The target is a GST N-terminal domain-containing protein from Oceanospirillaceae.

Target sequence: MKYALYYYDSCPFCQRVLRVLPNVNVPVEKRNVAQHAHFRNEQYAATHRTTVPCLLIEDGDQQQWMFESADIIRYLQTL

Starting nanobody: EVQLVESGGGLVQAGGSLRLSCAASGFTFSDYIDYWYRQAPGKQRVVVASIKSDGDIYYSNSVKGRFTISRDNAKNTVYLQMNSLKPEDTAVYYCARARVLRNVIRIHWGQGTQVTVSS

Backbone model:
Amino acid sequence: MKYALYYYDSCPFCQRVLRVLPNVNVPVEKRNVAQHAHFRNEQYAATHRTTVPCLLIEDGDQQQWMFESADIIRYLQTL
Amino acid sequence: EVQLVESGGGLVQAGGSLRLSCAASGFTFSDYIDYWYRQAPGKQRVVVASIKSDGDIYYSNSVKGRFTISRDNAKNTVYLQMNSLKPEDTAVYYCARARVLRNVIRIHWGQGTQVTVSS
């Protein structure tokens, strides 16, 4: 299982997720879409959406993209 | 259970064309995305093109203007028309379909079809 959070720093909903990360027991890669255009392109290619925060969940060849900070926080807290 | 079967791959000379097909069996979702990914040897699988159920389309910069994604709803089939092929397009091509359910997008891949472009 690999986890990556798509975010930018000035986004208030992204900050809510970021504040939870120190208490999450798995590594979550941070992908800043404002600083790195290829992360923004990756998200749009897969989801046709540009909204953040967005959590990518990878399990081998399977991918799940999750939106909405409340849903993301709830998911991360189950780990 | 959605199954995806790719066909139409093969060997082609540079400058040539191929048309890939992806037959989907199972349900069509009301909100979904169809994709073509490719994976070159030693590289990660990347999106080449995708088409959302509302008709919104994405192309990677490397194929824009040369490849066309399309869908035939009556046949539940997605196509990738590949023109002006280059050796750099050599890869295993995978179709994929994502179910979009509220705030979650879950992607399922097919088995893949080999495309080899000779110089």

All structures and binding effects here are computed rather than measured, so they may be mistaken.

## Mutant 1: Y58L/R102T

We begin with the starting nanobody as our working design, numbering its residues sequentially. Its Tyr58, in CDR2, rests against the target's helix at Tyr44 and Ala45. Its Arg102, in CDR3, makes a backbone hydrogen bond to target Arg49.

This pair comes out behind in the prediction. Leu58 trades Ala45 for target His48, Thr102 only grazes Arg49, and binder Ser50 and Asp56 lose hydrogen bonds to the helix. Either mutation could be responsible.

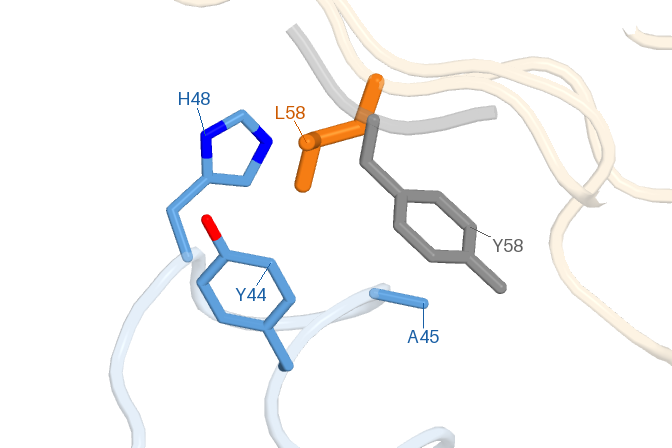
Y58L, with the old side chain in gray, the new one in orange, and target Tyr44, Ala45 and His48 in blue. Here and below, any dashes link polar atoms that lie close in one sampled model; the text counts only contacts that most of the models share.

## Mutant 2: R106I

Further along CDR3, Arg106 hydrogen-bonds to Gln64 on a target strand. What if it becomes isoleucine?

The predicted effect is negative. Ile106 lies against Gln64, but its side chain cannot hydrogen-bond, which probably matters beside that polar amide.

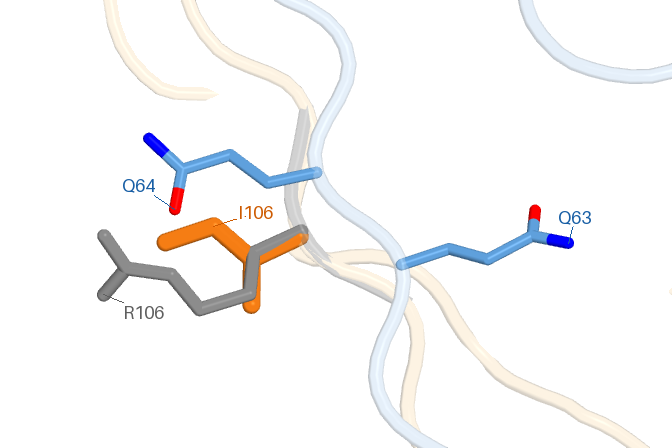
R106I beside target Gln63 and Gln64.

## Mutant 3: Y35T/Y58R/I105V

The binder's Tyr35 touches target Ala46 and hydrogen-bonds to its backbone, while Tyr58 covers the neighboring helix residues. Binder Ile105 sits against target Thr47 and pairs backbones with Trp65.

Changing all three gives a predicted loss. Val105 keeps its predecessor's contacts, but neither Thr35 nor Arg58 holds steadily to the target. Suspicion falls on the missing aromatic rings, though no mutation is isolated here.

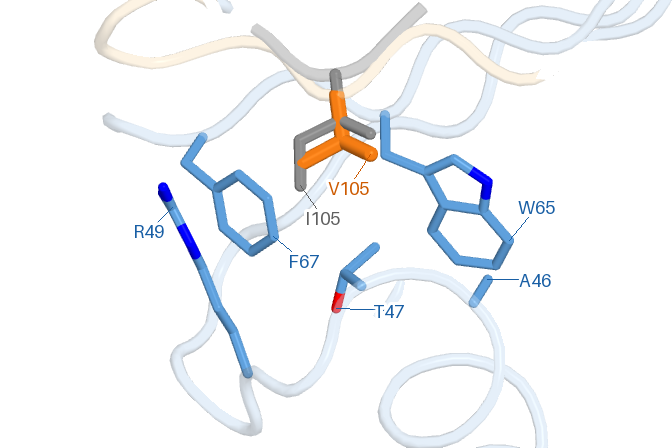
I105V among target Ala46, Thr47, Arg49, Trp65 and Phe67.

## Mutant 4: V104A

Now we trim binder Val104, which nestles against target Gln64 and Met66.

The mutant is predicted to bind worse. Ala104 still touches Gln64 but no longer Met66, suggesting that a lone methyl group is too small to cover this partly hydrophobic patch.

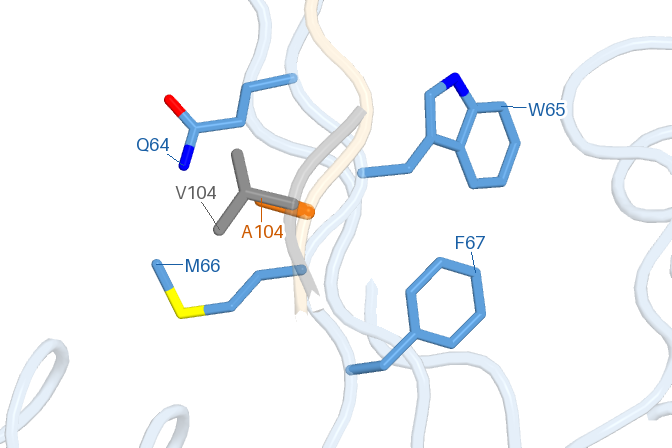
V104A alongside target Gln64, Trp65, Met66 and Phe67.

## Mutant 5: K52Y/V104Q

That same valine becomes glutamine, and binder Lys52, which leans on target His48, becomes tyrosine.

The result is a predicted loss, so the starting sequence remains our working design. Tyr52 keeps the His48 contact, while Gln104 hydrogen-bonds to target Gln64 but leaves Met66. As with alanine, lost hydrophobic packing may be the cost, though the tyrosine could contribute.

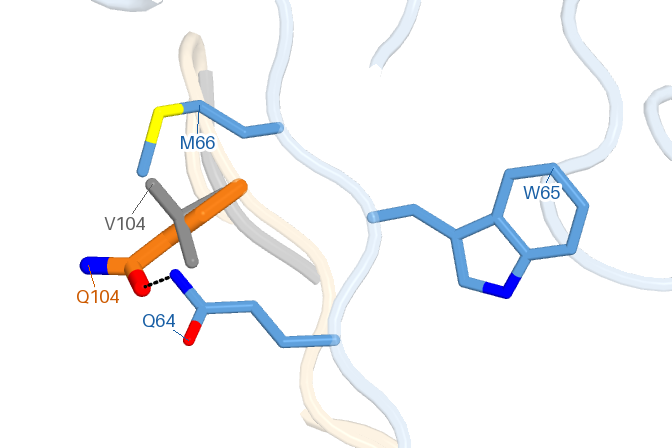
V104Q near target Gln64, Trp65 and Met66.

## Mutant 6: I57T/V104I/I105T

Binder Ile57 only brushes target His48. In CDR3, recall, Val104 faces target Gln64 and Met66, while Ile105 holds Thr47 and the Trp65 backbone.

This mutant comes out ahead in the prediction and becomes the working design. The loop slips by one residue: Ile104 takes over Thr47 and the backbone pairing with Trp65, and also packs against that tryptophan. Thr105 now faces Gln64. Binder Arg102 gains a salt bridge to target Asp71, and binder Leu101 a backbone hydrogen bond to Arg49.

The new register plausibly helps by matching isoleucine with an aromatic neighbor and threonine with a polar one, but we cannot credit any single mutation.

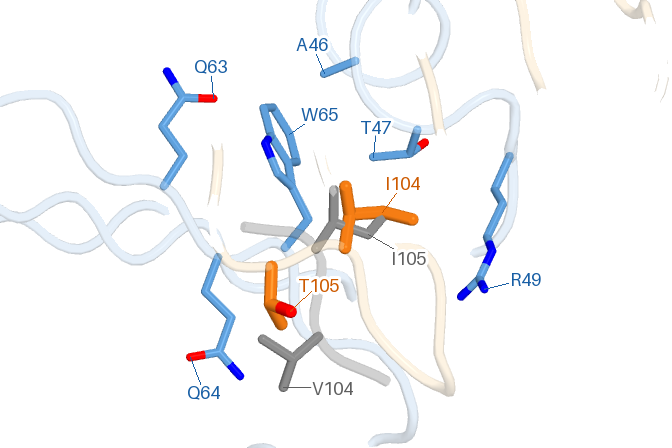
V104I/I105T near target Thr47, Gln64 and Trp65, with the old binder laid onto the new pose.

## Mutant 7: R102Y

Tyrosine replaces binder Arg102, which now pairs with target Asp71 and bonds through its backbone to Arg49.

We get a predicted loss. Tyr102 preserves the backbone bond and touches target Glu68, but the salt bridge disappears. This acidic corner seems to prefer a positive charge to a neutral ring.

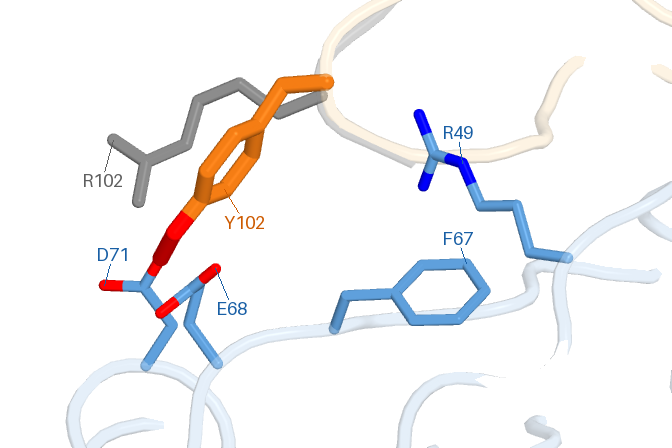
R102Y with target Arg49, Phe67, Glu68 and Asp71.

## Mutant 8: N103M

Next door, binder Asn103 lies against target Trp65 and Met66 and hydrogen-bonds to the backbone of Phe67.

With methionine here, the nanobody is predicted to bind worse. Met103 touches Gln64 and Met66, but the Phe67 bond goes, as do the loop's backbone bonds to target Arg49. Asparagine's small amide may be pinning this whole turn in place.

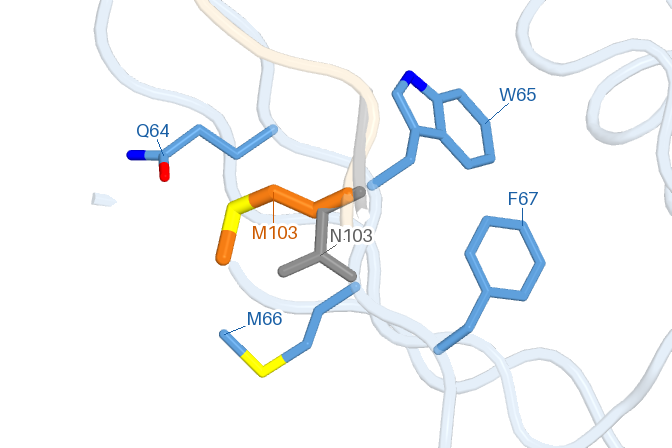
N103M beside target Gln64, Trp65, Met66 and Phe67.

## Mutant 9: I33N/S50T/Y58L

Ile33, in CDR1, contacts target Thr47 and His48. In CDR2, Ser50 hydrogen-bonds to His48 and the Ala45 backbone, and Tyr58 covers Tyr44 and Ala45.

The predicted loss is large. No reliable pose emerges, so there are no new contacts to explain it. Putting an amide in a hydrophobic residue's place, crowding the serine site and removing a ring could each contribute.

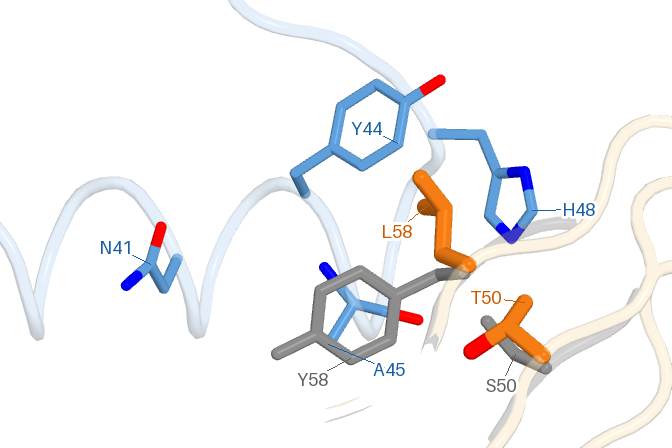
S50T/Y58L laid onto the earlier design's pose, near target Asn41, Tyr44, Ala45 and His48.

## Mutant 10: I33F/R102Y/R106Y

Here three binder residues become aromatic: Ile33, beside target Thr47 and His48; Arg102, the partner of Asp71; and Arg106, which now only skims Gln62 and Gln63.

The mutant comes out far behind in the prediction, and its placement is too uncertain to interpret. R102Y is already unfavorable alone. Phenylalanine may also be too bulky at 33, but that is conjecture.

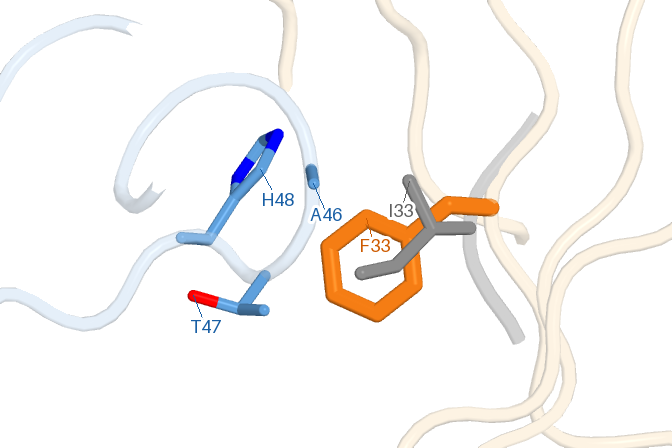
I33F with target Ala46, Thr47 and His48.

## Mutant 11: L101G/R106I

Binder Leu101 bonds to target Arg49 through its backbone, and Arg106 has only that glancing contact with Gln62 and Gln63.

The predicted effect is positive, and we carry both mutations forward. Gly101 keeps the backbone bond, which needs no side chain. Ile106 settles against Gln63 and pairs backbones with it, while binder Ile107 lets go of that residue. The framework's Arg45 also regains a salt bridge to target Asp61.

Why might R106I fare differently than in mutant 2? Since the loop slipped, arginine has no Gln64 hydrogen bond to lose, and a beta-branched residue suits strand pairing. Glycine's flexibility may help too; we cannot separate them.

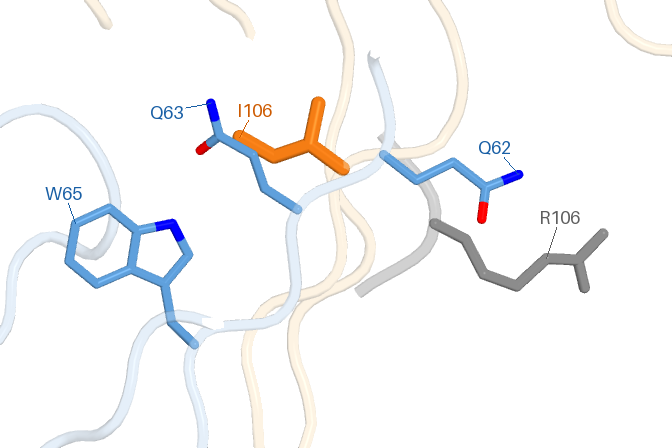
R106I alongside target Gln62, Gln63 and Trp65.

## Mutant 12: S50R

Back in CDR2, arginine replaces Ser50, which hydrogen-bonds to target His48 and the backbone of Ala45.

This one is predicted to bind far worse. Arg50 touches His48 but makes neither bond. Binder Ile33 loses its packing, and Asp56 its bond to target Tyr44. A long side chain probably pries apart surfaces that serine allows to meet.

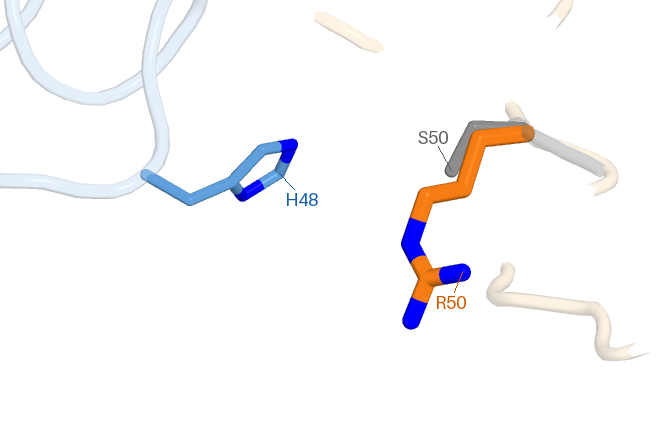
S50R beside target His48, with the old binder laid onto the new pose.

## Mutant 13: I107S

Binder Ile107 now rests against target Gln62. Suppose we make it serine.

That brings a predicted gain, and a new working design. Ser107 hardly reaches Gln62, so the contacts don't explain it. Perhaps a small polar residue is more comfortable at this polar edge.

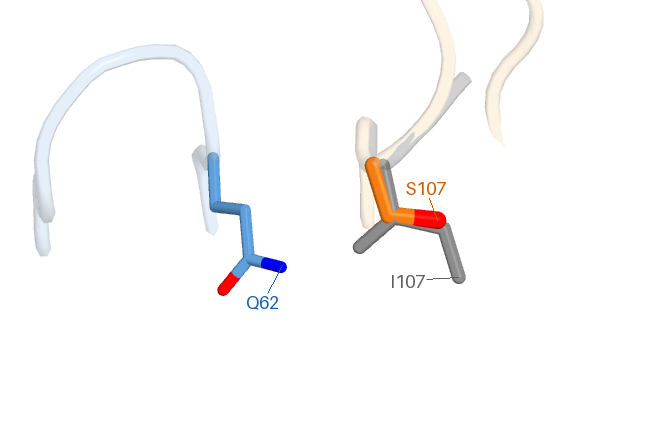
I107S next to target Gln62.

## Mutant 14: I104V

We take one carbon from binder Ile104, which touches target Thr47, Arg49 and Trp65.

The prediction is essentially unchanged, and we keep isoleucine. Val104 retains Thr47 and the backbone pairing with Trp65, suggesting that these matter more than the extra packing it gives up.

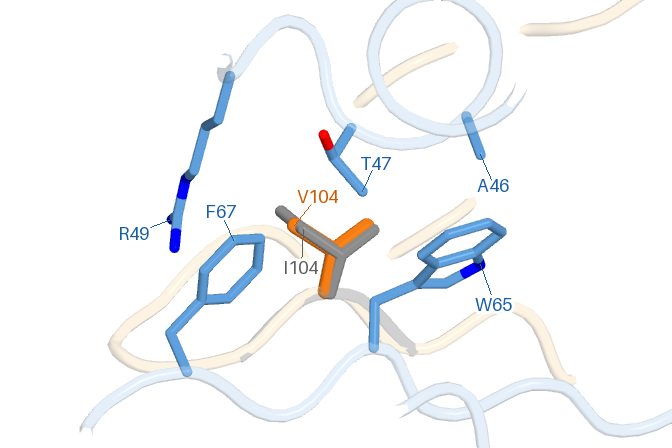
I104V among target Ala46, Thr47, Arg49, Trp65 and Phe67.

## Mutant 15: I33V/D56N/Y58V

Binder Asp56 hydrogen-bonds to target Tyr44 and His48. It changes together with Ile33, against Thr47 and His48, and Tyr58, over Tyr44 and Ala45.

The trio comes out level in the prediction and is not adopted. Val33 and Asn56 keep only His48, while Val58 touches Tyr44, Ala45 and His48. New hydrogen bonds link binder Tyr37 to target Gln63, and binder Tyr59 and Asn61 to target Asn41. These may offset the losses, so tyrosine at 58 looks replaceable in this combination.

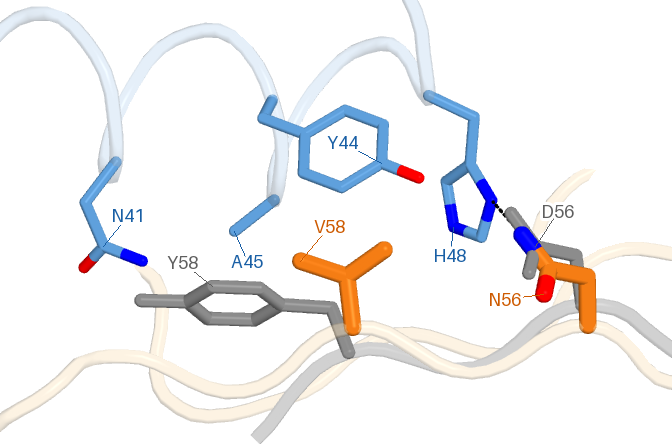
D56N/Y58V near target Asn41, Tyr44, Ala45 and His48.

## Mutant 16: F29Y/S30D

Phe29 and Ser30, in CDR1, have no lasting contact with the target.

The predicted effect is neutral, and the working design stands. Tyr29 and Asp30 also stay clear of the target, presumably why the added hydroxyl and charge matter little.

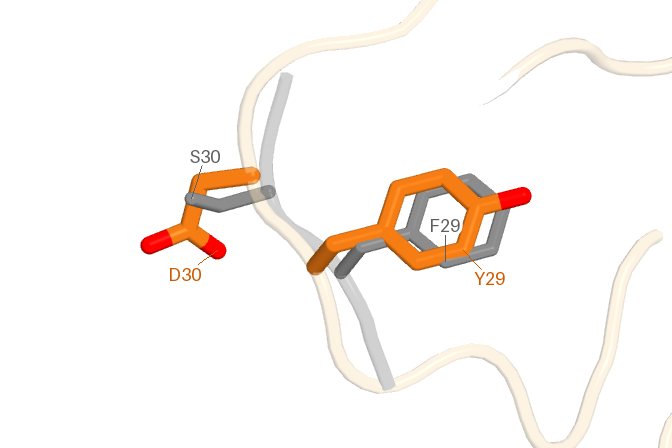
F29Y/S30D, with no target residue close enough to draw.

## Mutant 17: S107N

Asparagine replaces binder Ser107, which just brushes target Gln62.

The mutant is predicted to bind about as well, so serine stays. Asn107 makes fuller contact with Gln62, but packing there apparently adds little.

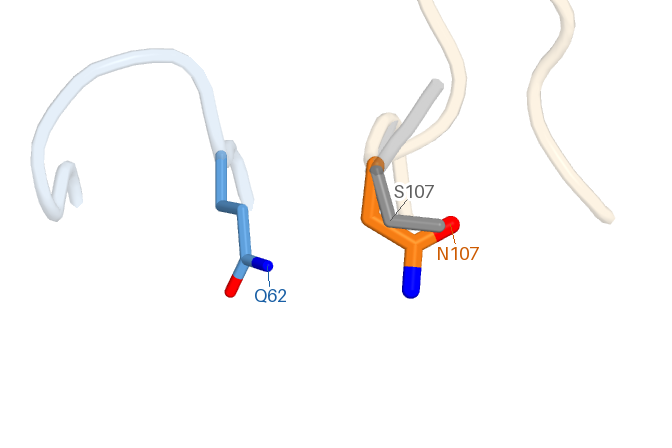
S107N beside target Gln62.

## What this target wants

The best design is mutant 13, carrying I57T/L101G/V104I/I105T/R106I/I107S. It is predicted to bind far better than the start, with a confidently modelled interface.

Final sequence: EVQLVESGGGLVQAGGSLRLSCAASGFTFSDYIDYWYRQAPGKQRVVVASIKSDGDTYYSNSVKGRFTISRDNAKNTVYLQMNSLKPEDTAVYYCARARVGRNITISHWGQGTQVTVSS

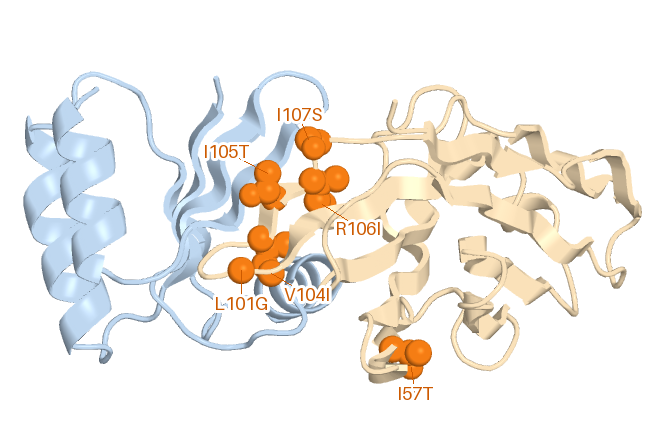
The final complex, with the target pale blue, the binder pale orange, and side chains that differ from the start as orange spheres.

The predictions favor two grips. The first holds target Tyr44 through His48. It calls for a small hydrogen-bonding serine at binder position 50, supported by an aliphatic residue at 33, tyrosine at 35 and a hydrogen-bonding side chain at 56. Position 58 should cover the helix, as tyrosine does and valine can in one combination.

The second grip lays CDR3 along the target's strand. Here the predictions favor isoleucine or valine at 104, pairing backbones with target Trp65, and isoleucine at 106, pairing with Gln63, in company with glycine at 101. They also favor asparagine at 103 for the target's Phe67 backbone, arginine at 102 for its Asp71, and a small polar residue at 107.

They argue against bulk at 50, losing the charge at 102 or the amide at 103, and stripping hydrophobic contact from several helix-facing positions at once. They also suggest checking the loop's register before reusing any lesson, because a slip of one residue changes what each side chain faces.